The target was the UbiC transcription regulator-associated domain protein from Holdemania.

Target sequence: MNEEVFVTRQLDQFESITQALEARGFHYTYPILNQSVIEANKLISEQLQIPIATRIFSYRKLRIVEEKPRSIEQVYIEYEKVRGIEALPLENRSLYRVLREQFGYDIRRNEEEIRIVHASEEEARLLHVAEDAEILMSTGLTYLDSVKPFEYFQIVAIPSFFKFRSVTTV

Starting nanobody, numbered sequentially along the chain: DVQLQASGGGSVQAGGSLRLSCVASQNISRFIYMGWYRQVPGSQRERVALIIDEDKFYAGSVEGRFTISRDNAKNSIYLQMNNLKPEDSAVYYCRAYRGRDYWGQGTQVTVSS

In silico complex, binder last:
Amino acid sequence: MNEEVFVTRQLDQFESITQALEARGFHYTYPILNQSVIEANKLISEQLQIPIATRIFSYRKLRIVEEKPRSIEQVYIEYEKVRGIEALPLENRSLYRVLREQFGYDIRRNEEEIRIVHASEEEARLLHVAEDAEILMSTGLTYLDSVKPFEYFQIVAIPSFFKFRSVTTV
Amino acid sequence: DVQLQASGGGSVQAGGSLRLSCVASQNISRFIYMGWYRQVPGSQRERVALIIDEDKFYAGSVEGRFTISRDNAKNSIYLQMNNLKPEDSAVYYCRAYRGRDYWGQGTQVTVSS
Repeated sequence: MNEEVFVTRQLDQFESITQALEARGFHYTYPILNQSVIEANKLISEQLQIPIATRIFSYRKLRIVEEKPRSIEQVYIEYEKVRGIEALPLENRSLYRVLREQFGYDIRRNEEEIRIVHASEEEARLLHVAEDAEILMSTGLTYLDSVKPFEYFQIVAIPSFFKFRSVTTV
Repeated sequence: DVQLQASGGGSVQAGGSLRLSCVASQNISRFIYMGWYRQVPGSQRERVALIIDEDKFYAGSVEGRFTISRDNAKNSIYLQMNNLKPEDSAVYYCRAYRGRDYWGQGTQVTVSS
């Protein structure tokens, strides 16, 4: 019986999607859909707690796992914190591994909201799901050693790709 | 064993056009995605264009000037390069992915001012 391809997301711990894939021995490729330096709009400004028009590294990729599209990830980081990242080979790499290895950044905290949304036309084509299909959407913030956010992310995924777990000890 | 052969490079004056071709030895419908990359000596390869099914994605420096296309019947992808600039001079490589990467040998594009 073929193993179902999914990532268990531990909601009470941080674990990068790439680490989880590697731990299960899954093969992946991450073609970059878009990469640019943009100016923060109102939403990005509010999420990252930075002024409007601050320069932002914007990075969007398609996660293909075991040769099927599973998720699309959009990332926003203040550009001055990652100056030079645009010259690095990011395709097919864990962004968090690049951040650790090239910039010395280690993610300490992750805040994440998860909901069901309907796929846009582009999302449906890229994820190979029906037009207007229900898909998972995760949005959130990551932090280094500061109370200020480091990264704002948006992930959409086919529903079977993520399993979410939480263990609460009181 | 997949082989990719890129061709169509050459010398052209700024403002000119070239059309690159990449022919695969296998049916290209088998690939999850394909694309064009370019490299200037001393630099890493940079993505120029990517095609996934019918969706196309471009580097900002070439958007509006370059068009990637696919012809499954000819097992080929193409890069139509219009309004060429000297900074477009590079070796252009085609790439295909299915389980692993396959790269063409590359074709030189030289744009003179």

All structures and effects on binding described here were computed predictions, not measurements.

Making D55→N in the binder's CDR2 sent predicted binding sharply down. D55 had formed a salt bridge with target R125 and rested against L126, both helix residues. With asparagine, no reliable binding pose emerged, perhaps because a small polar amide offered nothing to replace the lost charge pair.

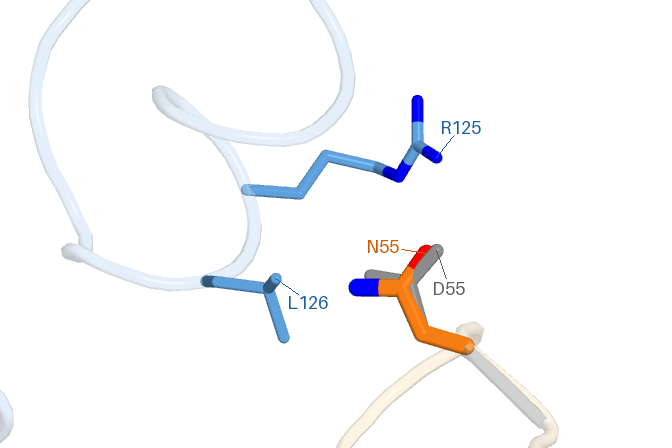
D55→N laid onto the earlier pose beside target R125 and L126, with the old side chain gray, the new one orange and target residues blue. Throughout, dashed lines are the polar contacts of just the one model drawn; the description keeps to bonds found in a majority of the models.

What I52→V + F57→L produced was much weaker predicted binding. Both CDR2 residues had lain against target L126, and F57 also reached L33 on a strand. The variant could not be placed with confidence. Smaller side chains may have left this hydrophobic patch underfilled, though neither mutation could be blamed individually.

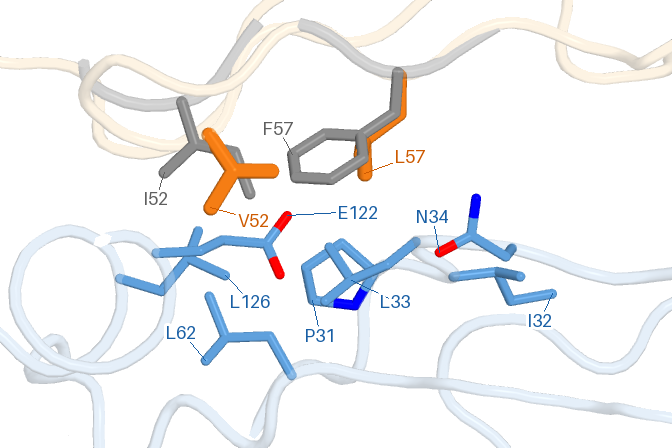
I52→V + F57→L laid onto the earlier pose, near target L33, L62 and L126.

The predicted effect of E54→D, judged against the best design so far, was roughly neutral. Neither acid made a lasting contact with the target from this CDR2 position, so shortening the side chain probably mattered little. E54 was retained.

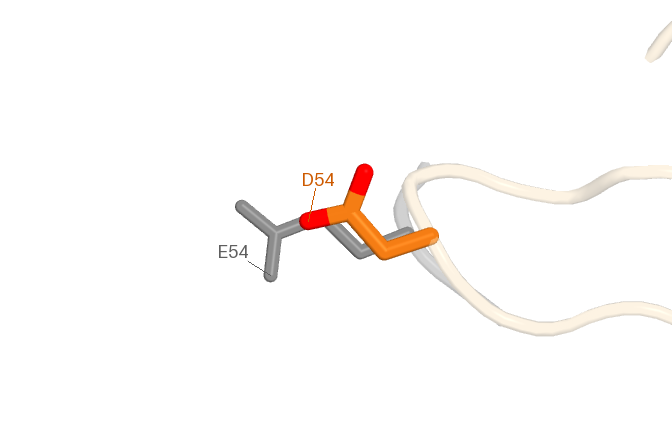
E54→D, with no target residue close enough to be drawn.

D55→Q was predicted to be highly unfavorable for binding, and left no convincing pose. Glutamine reached further than asparagine, but it too gave up the salt bridge to target R125, and its polar tip was presumably a poor partner for L126.

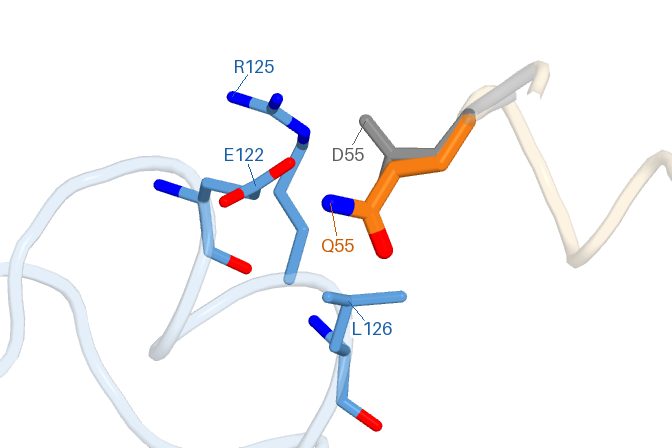
D55→Q laid onto the earlier pose, near target E122, R125 and L126.

For D53→Q + F57→V, the prediction was a large regression from the best design so far. In CDR2, D53 had hydrogen-bonded to target H128, while F57 covered L33 and L126. The variant had no dependable pose. Either the altered hydrogen-bonding group or the loss of the ring could have been responsible, and the starting design remained the best.

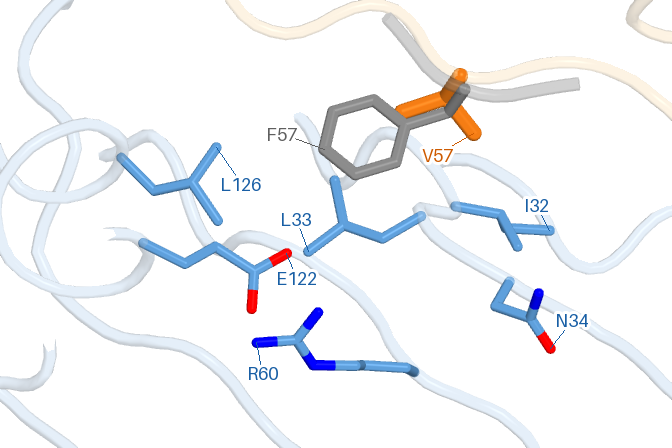
F57→V near target L33 and L126.

When Y33→D was made in CDR1, predicted binding fell steeply. The binder's tyrosine had hydrogen-bonded to target T29 and nestled against T29, P31 and I64. Aspartate gave no trustworthy pose, probably because it removed a broad ring and brought a charge to a largely nonpolar surface.

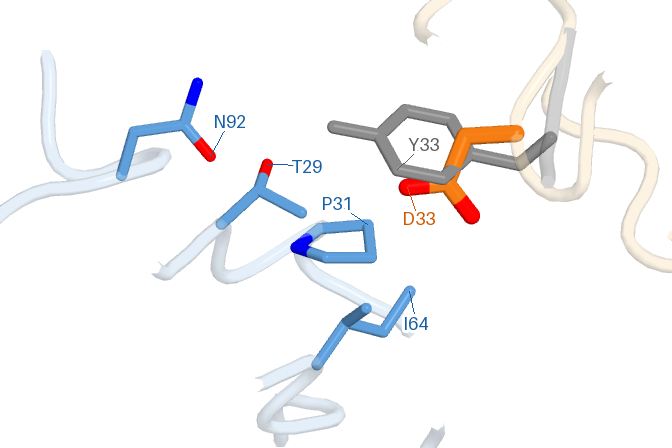
Y33→D laid onto the earlier pose, near target T29, P31 and I64.

The CDR1 mutation I32→L produced tighter predicted binding. Leucine lay against target I64 and E67, just as isoleucine had, so the contacts alone did not explain the gain. Moving the branch point further from the backbone may have allowed a more comfortable fit. This variant became the best design so far.

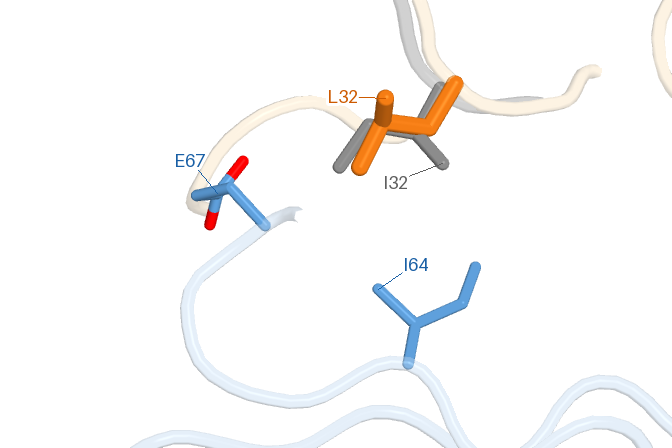
I32→L beside target I64 and E67.

The effect of R98→Y in CDR3 was a large reduction in predicted binding, with no credible pose. R98 had formed a salt bridge with target E67 in the starting design, but only grazed it in the best design so far. So slight a contact hardly accounted for the loss. Arginine may have contributed through longer-range attraction or by supporting the loop's shape.

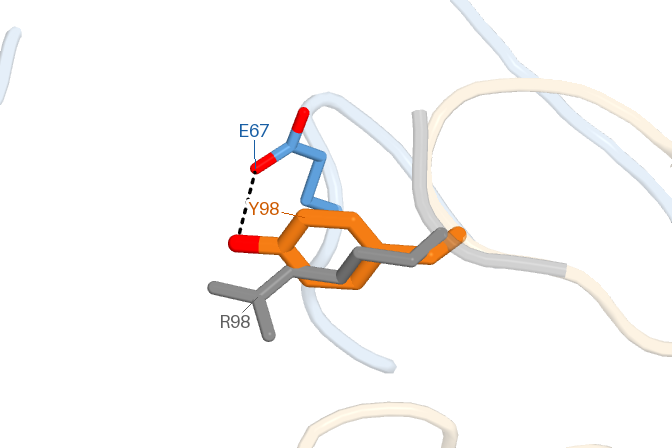
R98→Y beside target E67.

I52→T was strongly unfavorable for predicted binding. The binder's isoleucine had pressed against target L126, whereas the threonine variant found no secure pose. Threonine is also branched, but it is smaller and carries a hydroxyl, which suggested that this CDR2 site needed a well-fitted hydrophobic side chain.

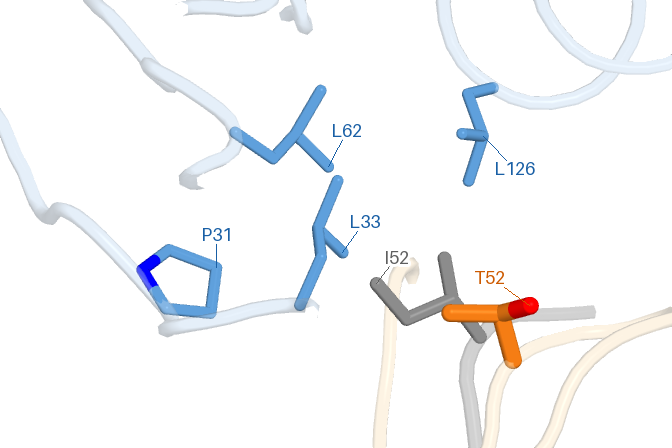
I52→T among target P31, L33, L62 and L126.

With G99→R in CDR3, predicted binding improved on the best design so far. Glycine had offered only a backbone hydrogen bond to E67, in a target loop. Arginine kept that bond and also lay against E67. The added contact, and perhaps the positive charge near an acid, plausibly explained the gain, although no salt bridge was modelled. R99 was carried forward with L32.

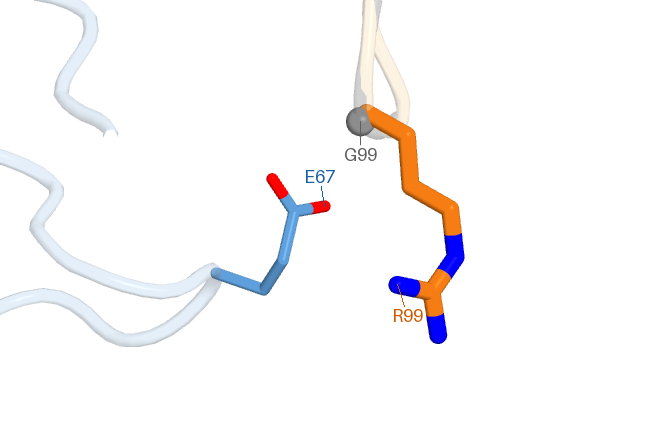
G99→R beside target E67.

Introducing I52→L + Y97→F lowered predicted binding greatly. In CDR2, L52 touched target L62 in place of L126. In CDR3, F97 still met target T29, but lacked the hydroxyl that had bonded to H27 and E67, and lost contact with H27. The binder's R99 also traded its backbone hydrogen bond to E67 for a salt bridge. That new charge pair apparently did not offset the losses, which could not be assigned to either mutation alone.

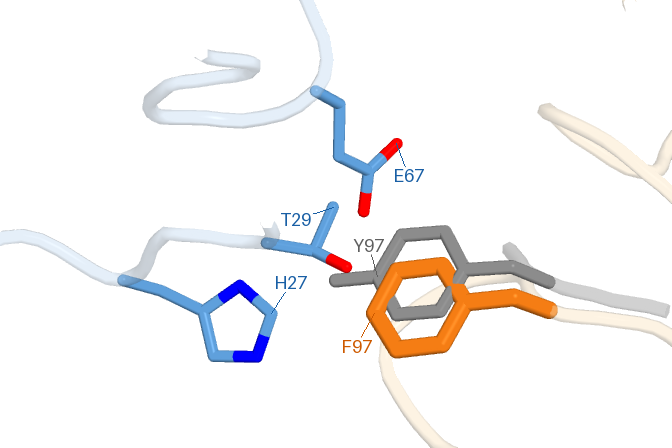
Y97→F near target H27, T29 and E67.

What D55→L + F57→Y yielded was tighter predicted binding. D55 had paired with target R125, but also sat close to the like-charged E122. Leucine removed that potential repulsion and settled against R125 and L126. Y57 preserved the ring's contacts with target L33 and L126 and added a hydrogen bond to E122. The salt bridge from position 55 was therefore dispensable in this setting, perhaps because leucine supplied nonpolar contact that the amides could not. Neither mutation was tested alone, and both joined the best design so far.

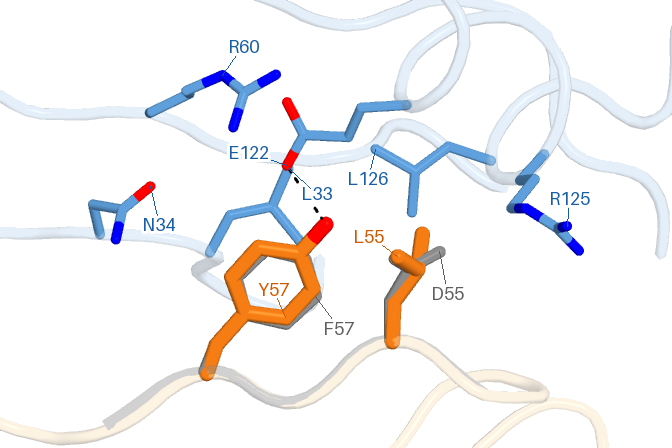
D55→L + F57→Y near target L33, E122, R125 and L126.

Judged against that design, L32→Y caused a large reduction in predicted binding. Leucine had fitted against target I64 and E67, but tyrosine merely brushed them and K68. Elsewhere, binder Y33 no longer rested on target T29, binder L50 left P31, and binder D53 lost its hydrogen bond to H128. The bulky ring seemed to have shifted the whole nanobody.

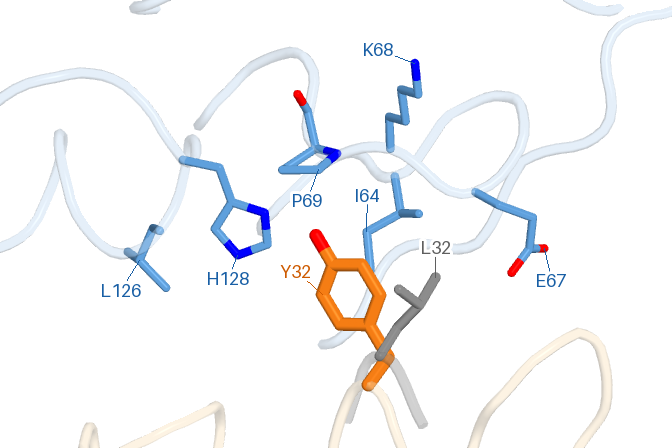
L32→Y near target I64, E67 and K68.

Y57→H + Y97→W was predicted to be very unfavorable for binding, and no pose could be assigned confidently. Y57 had covered target L33 and L126 and bonded to E122, while Y97 had touched T29 and bonded to E67. Histidine was smaller and more polar, and tryptophan was bulkier and had no hydroxyl, so either might have spoiled the fit.

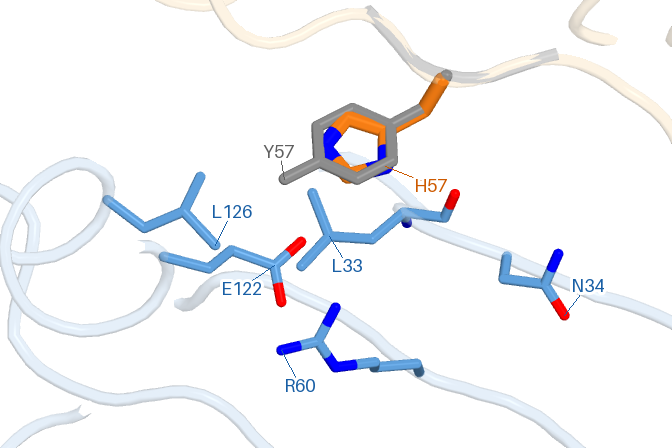
Y57→H near target L33, E122 and L126.

For D53→N + L55→Y, the predicted result was a major regression. N53 hydrogen-bonded to the backbone of target R125, abandoning the bond D53 had made to H128. Y55 bonded to the backbone of E122 and lay against E122 and R125, but lost leucine's contact with L126. The new backbone bonds were apparently poor substitutes, though the two mutations' effects could not be separated.

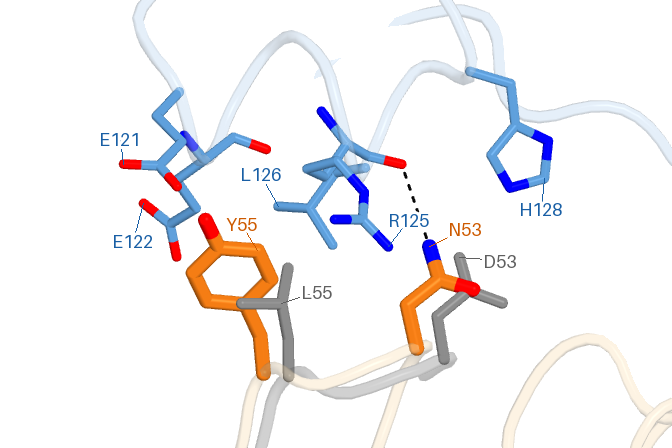
D53→N + L55→Y near target E122, R125, L126 and H128.

The best design overall carried I32→L + D55→L + F57→Y + G99→R. It was predicted to bind far better than the starting nanobody, with a confidently modelled interface.

Final sequence: DVQLQASGGGSVQAGGSLRLSCVASQNISRFLYMGWYRQVPGSQRERVALIIDELKYYAGSVEGRFTISRDNAKNSIYLQMNNLKPEDSAVYYCRAYRRRDYWGQGTQVTVSS

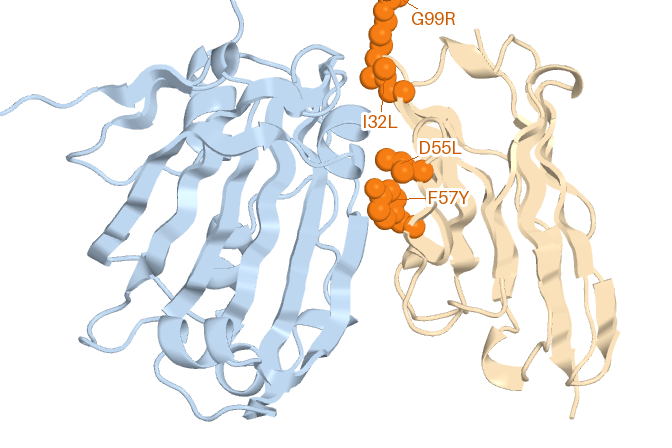
The final complex, with the target pale blue, the binder pale orange and the side chains that differ from the start shown as orange spheres.

Taken together, the predictions favored closely fitted hydrophobic side chains around target L33 and L126: isoleucine at binder position 52, and leucine at 55 combined with tyrosine at 57, whose hydroxyl reached E122. Beside these, binder D53 bonded to target H128, and E54, initially without a steady partner, paired with R125 in the final design.

Around target T29, P31, I64 and E67, the predictions favored leucine at binder position 32, tyrosine at 33 and arginine at 98 and 99. Tyrosine also appeared well suited to 97, though it was never changed alone. Binder Y37 and R95 engaged target E91, and framework residues Q44, R47 and L50 added further contacts, but none of these was varied.

The changes to avoid, according to the predictions, were a bulky ring at binder position 32 or 98, an acid at 33, a small polar residue at 52 and an amide at 55. Variants that replaced D53 or put a smaller side chain at 57 also fared poorly, although always in company with another mutation.